# Mutating a helical minibinder against an Mrr domain-containing protein

A surface that mixes nonpolar and charged side chains poses a double problem: a binder must cover the nonpolar groups without stranding nearby charges away from water or a partner. The site considered here, formed by helices and adjoining loops, is of this kind. It belongs to a type IV restriction endonuclease Mrr domain-containing protein from Candidatus Woesearchaeota.

The target sequence, which may be one domain of the protein: MGHHTPRRACSKKPCATVGSARKATSTMGQRFERYCAQLYRDAGYRGVRHNVLYTIDKMKVQIDLVYRVRLHERFAECKYRTSDEVGLDEVAKFASQLSLLSVPGKRAEMLTNSTYTLRAAAYAQQQGILLYDLEDLTRMEASRASLLTRLTNRVPDVQRLIRRA

The starting minibinder, 79 residues long: MRRLSFSEFLRELRRLLAAALRYAKSPNAREFFRYFLKAVEALVERFFASLRGDEEAAERAYRRYRRYEKAMFDARFLQ

The two are predicted to dock like this:
């Protein structure tokens, strides 16, 4: 039924030869995170790292993307949504993670394949957190602004997602 | 609603076509193609609604465009 074979304490073959757990854990969210990482590399950002784990006083905080801009790092959280918007709770959770890391909101952004609620956008603006929605991501992908980004060392311009038209 | 000019329409269409070519080999190519066609249809509707000054129709077409563009985008992440 299950593993009827007793565990051999010194055997590493099950861990070394089988990557089934890793193969089974590649979710749509994880694929979206990898897409975002590659999008930033293609845009010319340097030092793009994915799934960076920080340990703070026995707490573990994982940031989806960390990358370098000029003299400091920026932090990004990727939110994959199938049918709904990114709400205030998600932005607040990310802001709390940034606080644990002593990272100001102005050094952070969120990325989504969806949109943000008005309350999420208002809170992010209050925190200084940049928000990129699907339209922003597709524009970044299409613009191929990698040279300009390198020369100016700028974060991609946030659309007027928080301003009403 | 801002008006969609012909040059902006062509730019968005080119962007959609480039995305379609980039992801044509996706394991979900059939679903990707379906939503690509719907996104193009919505973009065309937005363009013509803009030409006739029908702001409500242009806004509805833009919302459909975004929805279909998202579906097209998401198809890249399906198993």
């Amino acid at each position: 039924m299950g593993h009827h074979t007793p565990r051999r304490a010194c055997s590493k073959k099950p861990c070394a030869t089988v990557g089934s757990a890793r193969k089974a854990t590649s979710t749509m969210g994880q694929r979206f995170e990898r897409y975002c990482a590659q999008l930033y590399r293609d845009a010319g950002y340097r030092g793009v790292r994915h799934n960076v784990l920080y340990t703070i006083d026995k707490m573990k905080v994982q940031i989806d993307l960390v990358y370098r801009v000029r003299l400091h790092e920026r932090f990004a959280e990727c939110k994959y949504r199938t049918s709904d918007e990114v709400g205030l709770d998600e932005v607040a959770k990310f802001a709390s993670q940034l606080s644990l890391l002593s990272v100001p909101g102005k050094r952070a952004e969120m990325l989504t394949n969806s949109t943000y609620t008005l309350r999420a956008a208002a809170y992010a603006q209050q925190q200084g957190i940049l928000l990129y929605d699907l339209e922003d991501l597709t524009r970044m992908e299409a613009s191929r602004a990698s040279l300009l980004t390198r020369l100016t060392n700028r974060v991609p311009d946030v659309q007027r997602l928080i301003r009403r038209a | 609603m801002r008006r969609l000019s012909f040059s902006e329409f062509l730019r968005e269409l080119r962007r959609l076509l480039a995305a379609a070519l980039r992801y044509a080999k996706s394991p979900n190519a059939r679903e990707f193609f379906r939503y690509f066609l719907k996104a193009v249809e919505a973009l065309v509707e937005r363009f013509f609604a803009s030409l006739r000054g029908d702001e409500e129709a242009a806004e509805r077409a833009y919302r459909r465009y975004r929805r279909y563009e998202k579906a097209m985008f998401d198809a890249r992440f399906l198993q």

All structures and outcomes are computed rather than measured, with each change in binding reflecting how a structure prediction model rates that variant's interface. Each round mutates the parent sequence, meaning the best binder so far, and is judged against it.

## Round 1: Glu69His

Glu69, in helix 3 of the binder, hydrogen-bonds to target Thr138. Its replacement by histidine is computed to be strongly favorable, and the variant becomes the parent sequence.

His69 lies against target Leu134 and Thr138, although the hydrogen bonds to Thr138 from this position and from binder Arg15 disappear. A largely neutral ring probably suits the edge of a nonpolar patch better than a carboxylate, which is costly to remove from water.

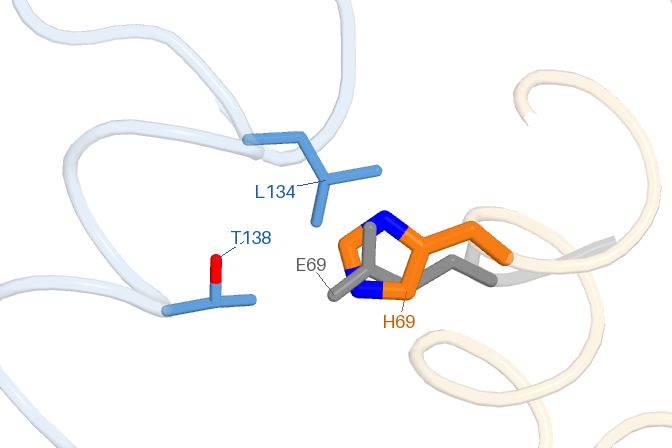
Glu69His is shown near target Leu134 and Thr138, with the old side chain gray, the new one orange and target residues blue. Each close-up shows one of several predicted models, with close polar atoms joined by dashes; the text counts only contacts that most of the models share.

## Round 2: Arg14Tyr

Arg14, in binder helix 1, has no persistent contact with the target. Tyrosine here is computed to be neutral, so the parent sequence stands. The ring finds no partner either, which probably explains why the exchange matters so little.

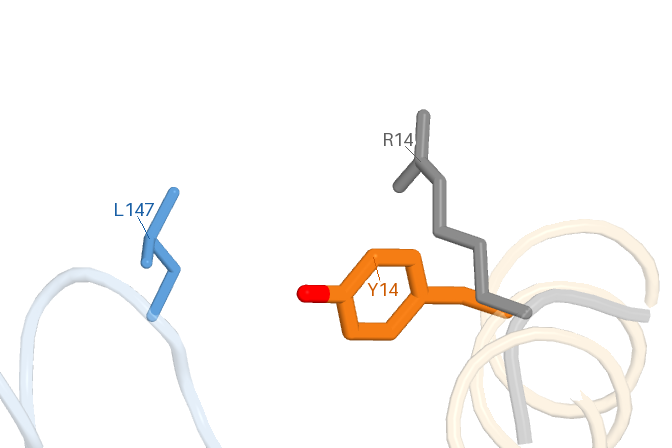
Arg14Tyr is shown with target Leu147.

## Round 3: Arg76Leu

Binder Arg76, in helix 3, forms a salt bridge with target Glu141. Substituting leucine is computed to be strongly unfavorable, and arginine stays.

The variant cannot be placed reliably on the target, so its contacts are unknown. Leucine has neither the charge nor the reach of arginine, suggesting that the ion pair helps anchor this helix.

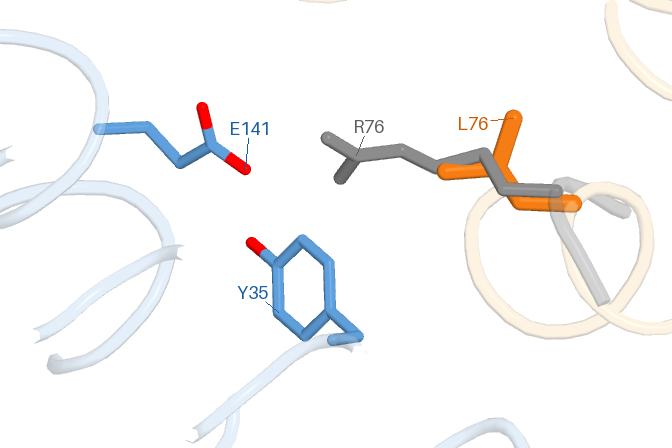
Arg76Leu is shown with target Tyr35 and Glu141.

## Round 4: Arg14Tyr/Ala19Phe

Aromatic rings replace Arg14 and Ala19 in binder helix 1, neither of which steadily touches the target. The pair is computed to be unfavorable and is discarded.

Tyr14 remains out of contact, while Phe19 presses against target Glu141. Elsewhere, binder Glu12 gains a salt bridge to target Arg139, and binder Phe77 loses contact with target Tyr80. Since Arg14Tyr alone is neutral, Phe19 is the likelier cause, perhaps because it crowds a carboxylate without offering a hydrogen bond.

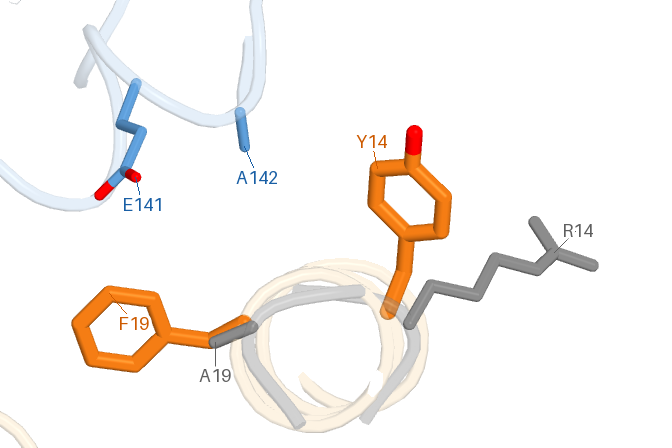
Arg14Tyr/Ala19Phe is shown with target Glu141 and Ala142.

## Round 5: Arg22Asn

In helix 1, binder Arg22 rests against target Glu141 and forms a salt bridge with it, but also sits near the positive charge of target Arg144. The change to asparagine is computed to be unfavorable, leaving the parent sequence as it is.

Asn22 hydrogen-bonds to both target residues and still touches Glu141. These neutral interactions, even with the repulsion relieved, apparently do not make up for the long, charged side chain.

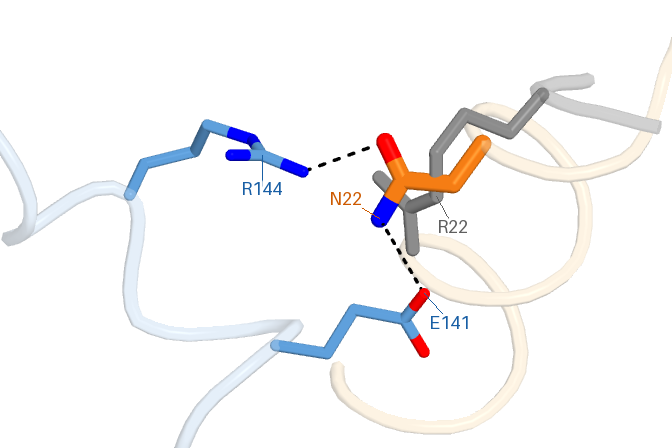
Arg22Asn is shown with target Glu141 and Arg144.

## Round 6: Tyr23His/Gln79Pro

Binder Tyr23, in helix 1, only grazes target Tyr35 and Glu141, while the binder's terminal Gln79 hydrogen-bonds through its backbone to target Arg31. Histidine and proline at these respective positions are together computed to be neutral and are not adopted.

His23 has no lasting contact, Pro79 merely brushes Arg31, and binder Phe77 parts from target Tyr80. The result cannot distinguish two harmless mutations from two that offset each other.

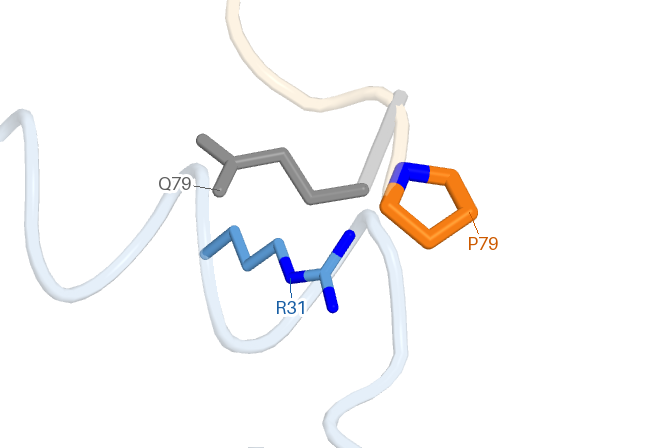
Gln79Pro is shown with target Arg31.

## Round 7: Lys70Met/Asp74Glu

Both mutations lie in binder helix 3. Lys70 hydrogen-bonds to the backbone of target Arg81 and Thr82 and runs alongside target Asn113, Ser114 and Leu134. Asp74 touches target Tyr80 and hydrogen-bonds to Asn113. The double mutation is computed to be strongly unfavorable and is dropped.

Met70 stays against the target loops without hydrogen-bonding to them. Glu74 reaches target Met28 and bonds to Tyr80 instead of Asn113. Binder Phe77 also loses target Arg31, and binder Arg15 loses target Arg139. Removing the lysine's amino group is a plausible cause, but the longer acid may contribute.

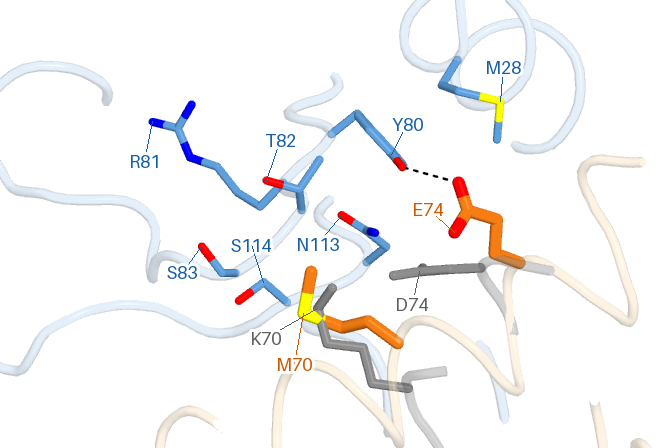
Lys70Met/Asp74Glu is shown with target Met28, Tyr80, Arg81, Thr82, Ser83, Asn113 and Ser114.

## Round 8: Phe73Val

Phe73 projects from binder helix 3 onto target Phe32, Tyr35, Asn113, Leu134 and Thr138. Shrinking it to valine is computed to be strongly unfavorable, so the ring is retained.

Val73 makes only glancing contact with target Tyr35, Leu134, Leu137 and Thr138. Other contacts shift too: binder Ala18 and Arg22 meet target Ala142, and Arg22 trades its salt bridge with target Glu141 for a bond to that residue's backbone. Valine is probably too short to fill this largely nonpolar space.

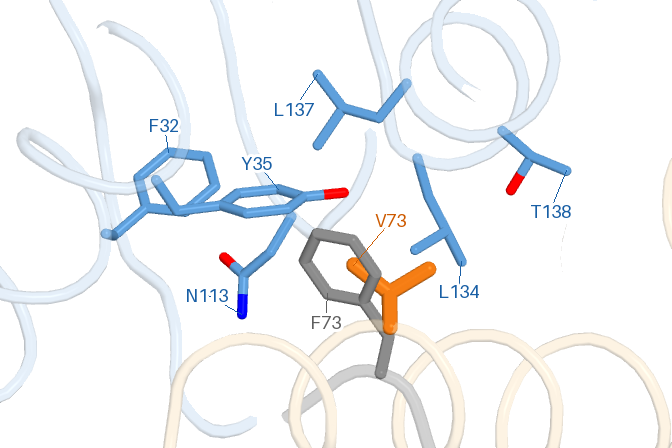
Phe73Val is shown with target Phe32, Tyr35, Asn113, Leu134, Leu137 and Thr138.

## Round 9: Lys70Asn

Binder Lys70, which bonds to the backbone of target Arg81 and Thr82, now changes alone. Asparagine is computed to be strongly unfavorable and is not kept.

No dependable binding geometry emerges. Asparagine can donate hydrogen bonds, so polarity alone seems insufficient. Methionine in round 7 offers length without a donor, and both results fit a need for a long side chain with a charged, hydrogen-bonding tip.

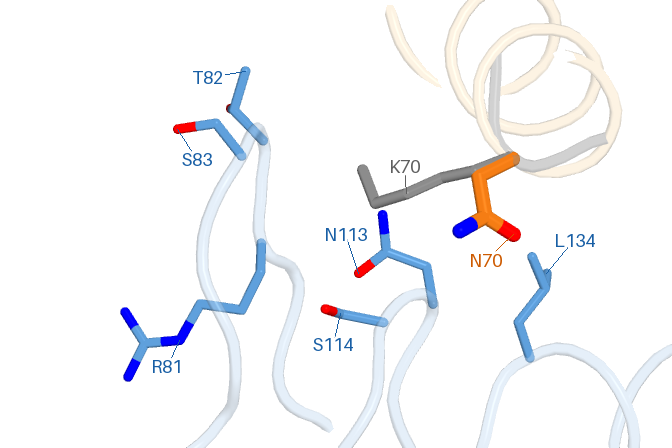
Lys70Asn is shown with the variant laid onto the parent's pose, near target Arg81, Thr82, Ser83, Asn113, Ser114 and Leu134.

## Round 10: Glu12Lys/Arg15Asp

Two charges in binder helix 1 are reversed. Glu12 scarcely reaches target Arg139, whereas Arg15 lies against it, bringing positive charges together. The pair is computed to be favorable, and both mutations enter the parent sequence.

Lys12 forms a salt bridge with target Glu135, while Asp15 forms one with Arg139 and touches target Ala142. Binder Tyr65 gains a hydrogen bond to Glu135, although binder Arg11 now approaches the like charge of Arg139. Better charge complementarity is the likely explanation, but neither mutation can be credited separately.

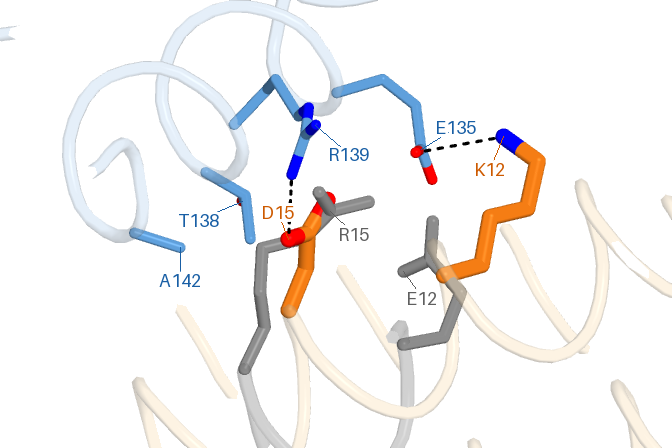
Glu12Lys/Arg15Asp is shown with target Glu135, Thr138, Arg139 and Ala142.

## Round 11: Arg11Trp/Phe73Ile

Binder Arg11, in helix 1, touches target Arg139 and Ala165, and binder Phe73 contacts target Phe32, Tyr35, Asn113 and Leu134. With tryptophan and isoleucine in their places, the change is computed to be neutral, and the parent sequence is retained.

Trp11 leans on target Arg164, and Ile73 sits against target Tyr35, Leu134 and Leu137. Binder His69 loses a hydrogen bond to target Glu135 and its contact with target Thr138. Isoleucine may fill the space better than valine, or removing the repulsion at position 11 may mask a cost at position 73.

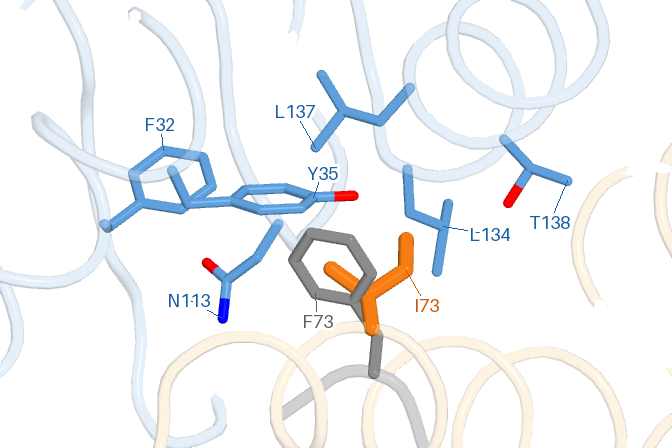
Phe73Ile is shown with target Phe32, Tyr35, Asn113, Leu134, Leu137 and Thr138.

## Round 12: Phe77Glu

At the end of helix 3, binder Phe77 nestles among target Met28, Arg31, Phe32 and Tyr35, and its backbone hydrogen-bonds to Arg31. Glutamate here is computed to be strongly unfavorable and is rejected.

The prediction leaves the binder's placement uncertain. Even with Arg31 nearby, a carboxylate is probably ill suited to these mostly nonpolar surroundings.

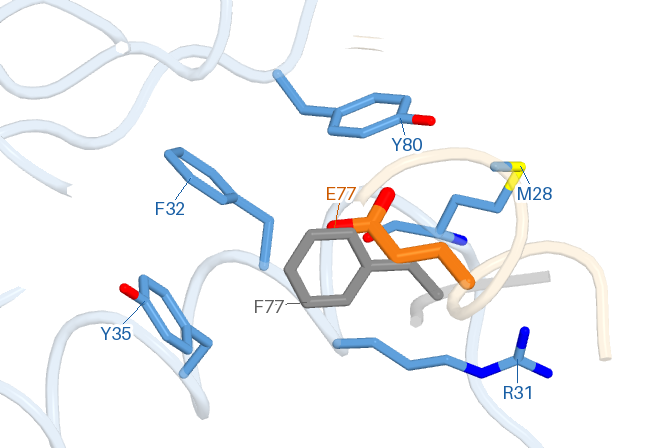
Phe77Glu is shown with the variant laid onto the parent's pose, near target Met28, Arg31, Phe32, Tyr35 and Tyr80.

## Round 13: Phe77Val

The same binder ring, spanning target Met28, Arg31, Phe32 and Tyr35, gives way to a small nonpolar side chain. This mutation is also computed to be strongly unfavorable, and Phe77 remains.

Val77 reaches only Tyr35. Binder Leu78 takes up contacts with Arg31 and Phe32, but binder Lys70 and Asp74 lose target Ser114 and Tyr80, respectively. Together, the two substitutions suggest that this position needs a broad surface as well as nonpolar character.

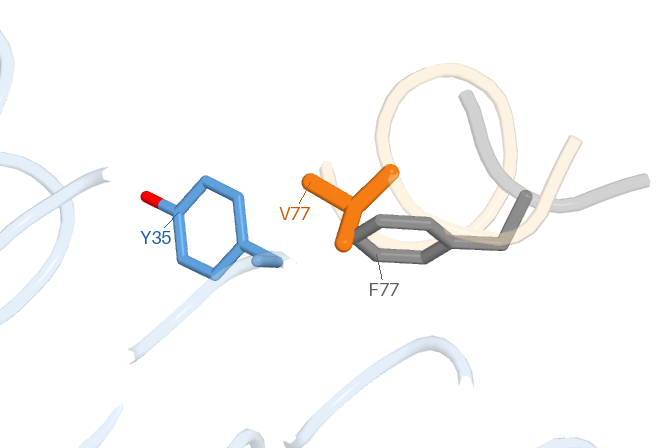
Phe77Val is shown near target Tyr35, with the old binder laid onto the new pose.

## Round 14: Tyr23His

In the current parent sequence, Tyr23 of helix 1 has no consistent target contact. On its own, the change to histidine is computed to be favorable and is carried forward.

His23 hydrogen-bonds to target Glu141, and binder Phe73 gains contact with target Leu137. The smaller ring may position a donor better for the carboxylate. Round 6 differs both in including Gln79Pro and in lacking the charge reversals, so either could account for its neutral result.

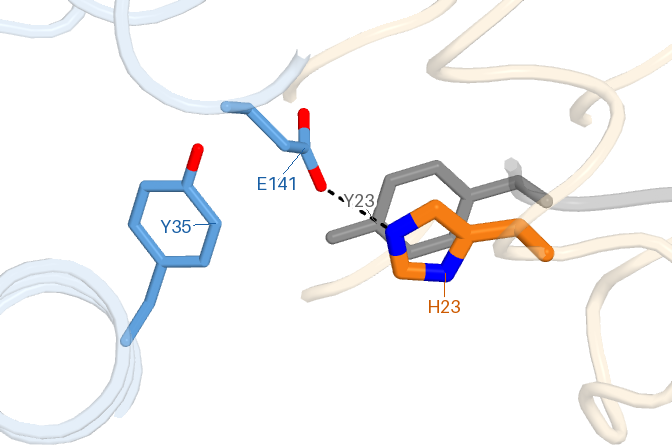
Tyr23His is shown with target Tyr35 and Glu141.

## Round 15: Phe73Trp/Leu78Tyr

Binder Phe73 contacts target Phe32, Tyr35, Asn113, Leu134 and Leu137, while Leu78, in the binder's tail, touches target Met28. Enlarging both is computed to be strongly unfavorable, and neither mutation is kept.

Trp73 hydrogen-bonds to target Thr138 but leaves Phe32 and Asn113. Tyr78 keeps Met28 and bonds through its backbone to target Arg31, and binder Arg22 gains a salt bridge to target Glu141. The contacts do not readily explain the result, since the neutral Ile73 variant also leaves Phe32 and Asn113. Tryptophan may be too bulky, but Tyr78 could share responsibility.

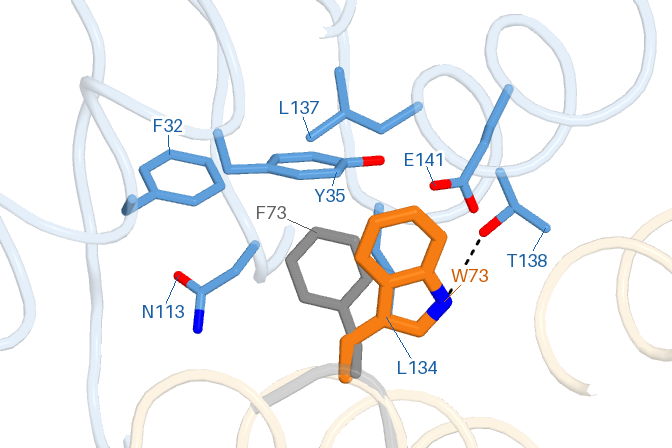
Phe73Trp is shown with target Phe32, Tyr35, Asn113, Leu134, Leu137, Thr138 and Glu141.

## Round 16: Arg63Gln

Arg63, in binder helix 3, makes no sustained contact with the target. Glutamine is computed to be neutral, and the parent sequence is unchanged. Gln63 likewise finds no partner, consistent with a position outside the interface.

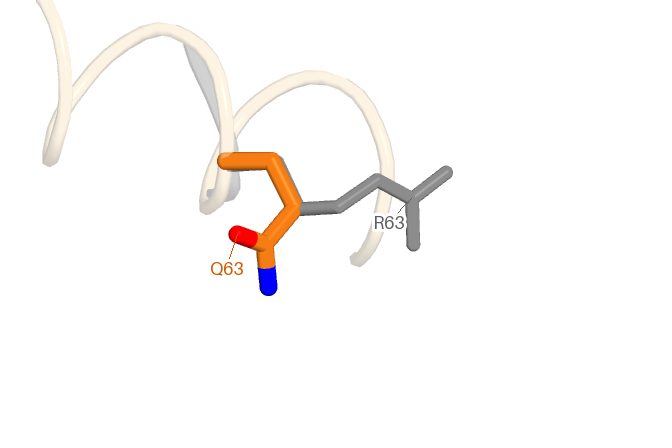
Arg63Gln is shown with no target residue close enough to be drawn.

## The resulting design

The best design carries Glu12Lys/Arg15Asp/Tyr23His/Glu69His, a combination computed to be strongly favorable relative to the start, and its interface is predicted with confidence.

Its sequence: MRRLSFSEFLRKLRDLLAAALRHAKSPNAREFFRYFLKAVEALVERFFASLRGDEEAAERAYRRYRRYHKAMFDARFLQ

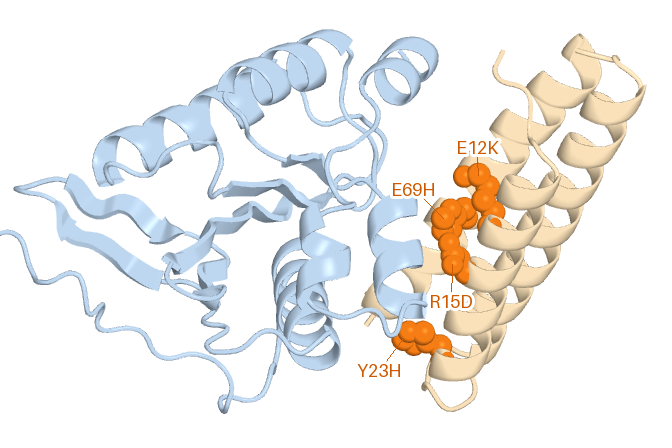
The whole final complex is shown with the target pale blue, the binder pale orange and side chains that differ from the start as orange spheres.

## What this target wants from a binder

The predictions favor an interface centered on binder helix 3. Phe73 and Phe77 cover the nonpolar surface around target Phe32 and Tyr35, Lys70 reaches the backbone of target Arg81 and Thr82, and Arg76 pairs with target Glu141. At binder position 69, histidine is preferred to glutamate beside target Leu134 and Thr138. Binder Asp74 bonds to target Asn113, though its contribution is never isolated.

Along helix 1, the predictions favor complementary polar groups: Lys12 and Asp15 together opposite target Glu135 and Arg139, and Arg22 and His23 beside target Glu141.

They disfavor valine at binder position 73 or 77, an acid at 77, shorter uncharged residues at 22, 70 or 76, and probably a bulky ring at 19. Isoleucine at 73 may be tolerated and tryptophan may not be, but each appears only alongside another mutation. Overall, the predicted gains come from preserving the aromatic core and its long, charged neighbors while matching the polar groups around them.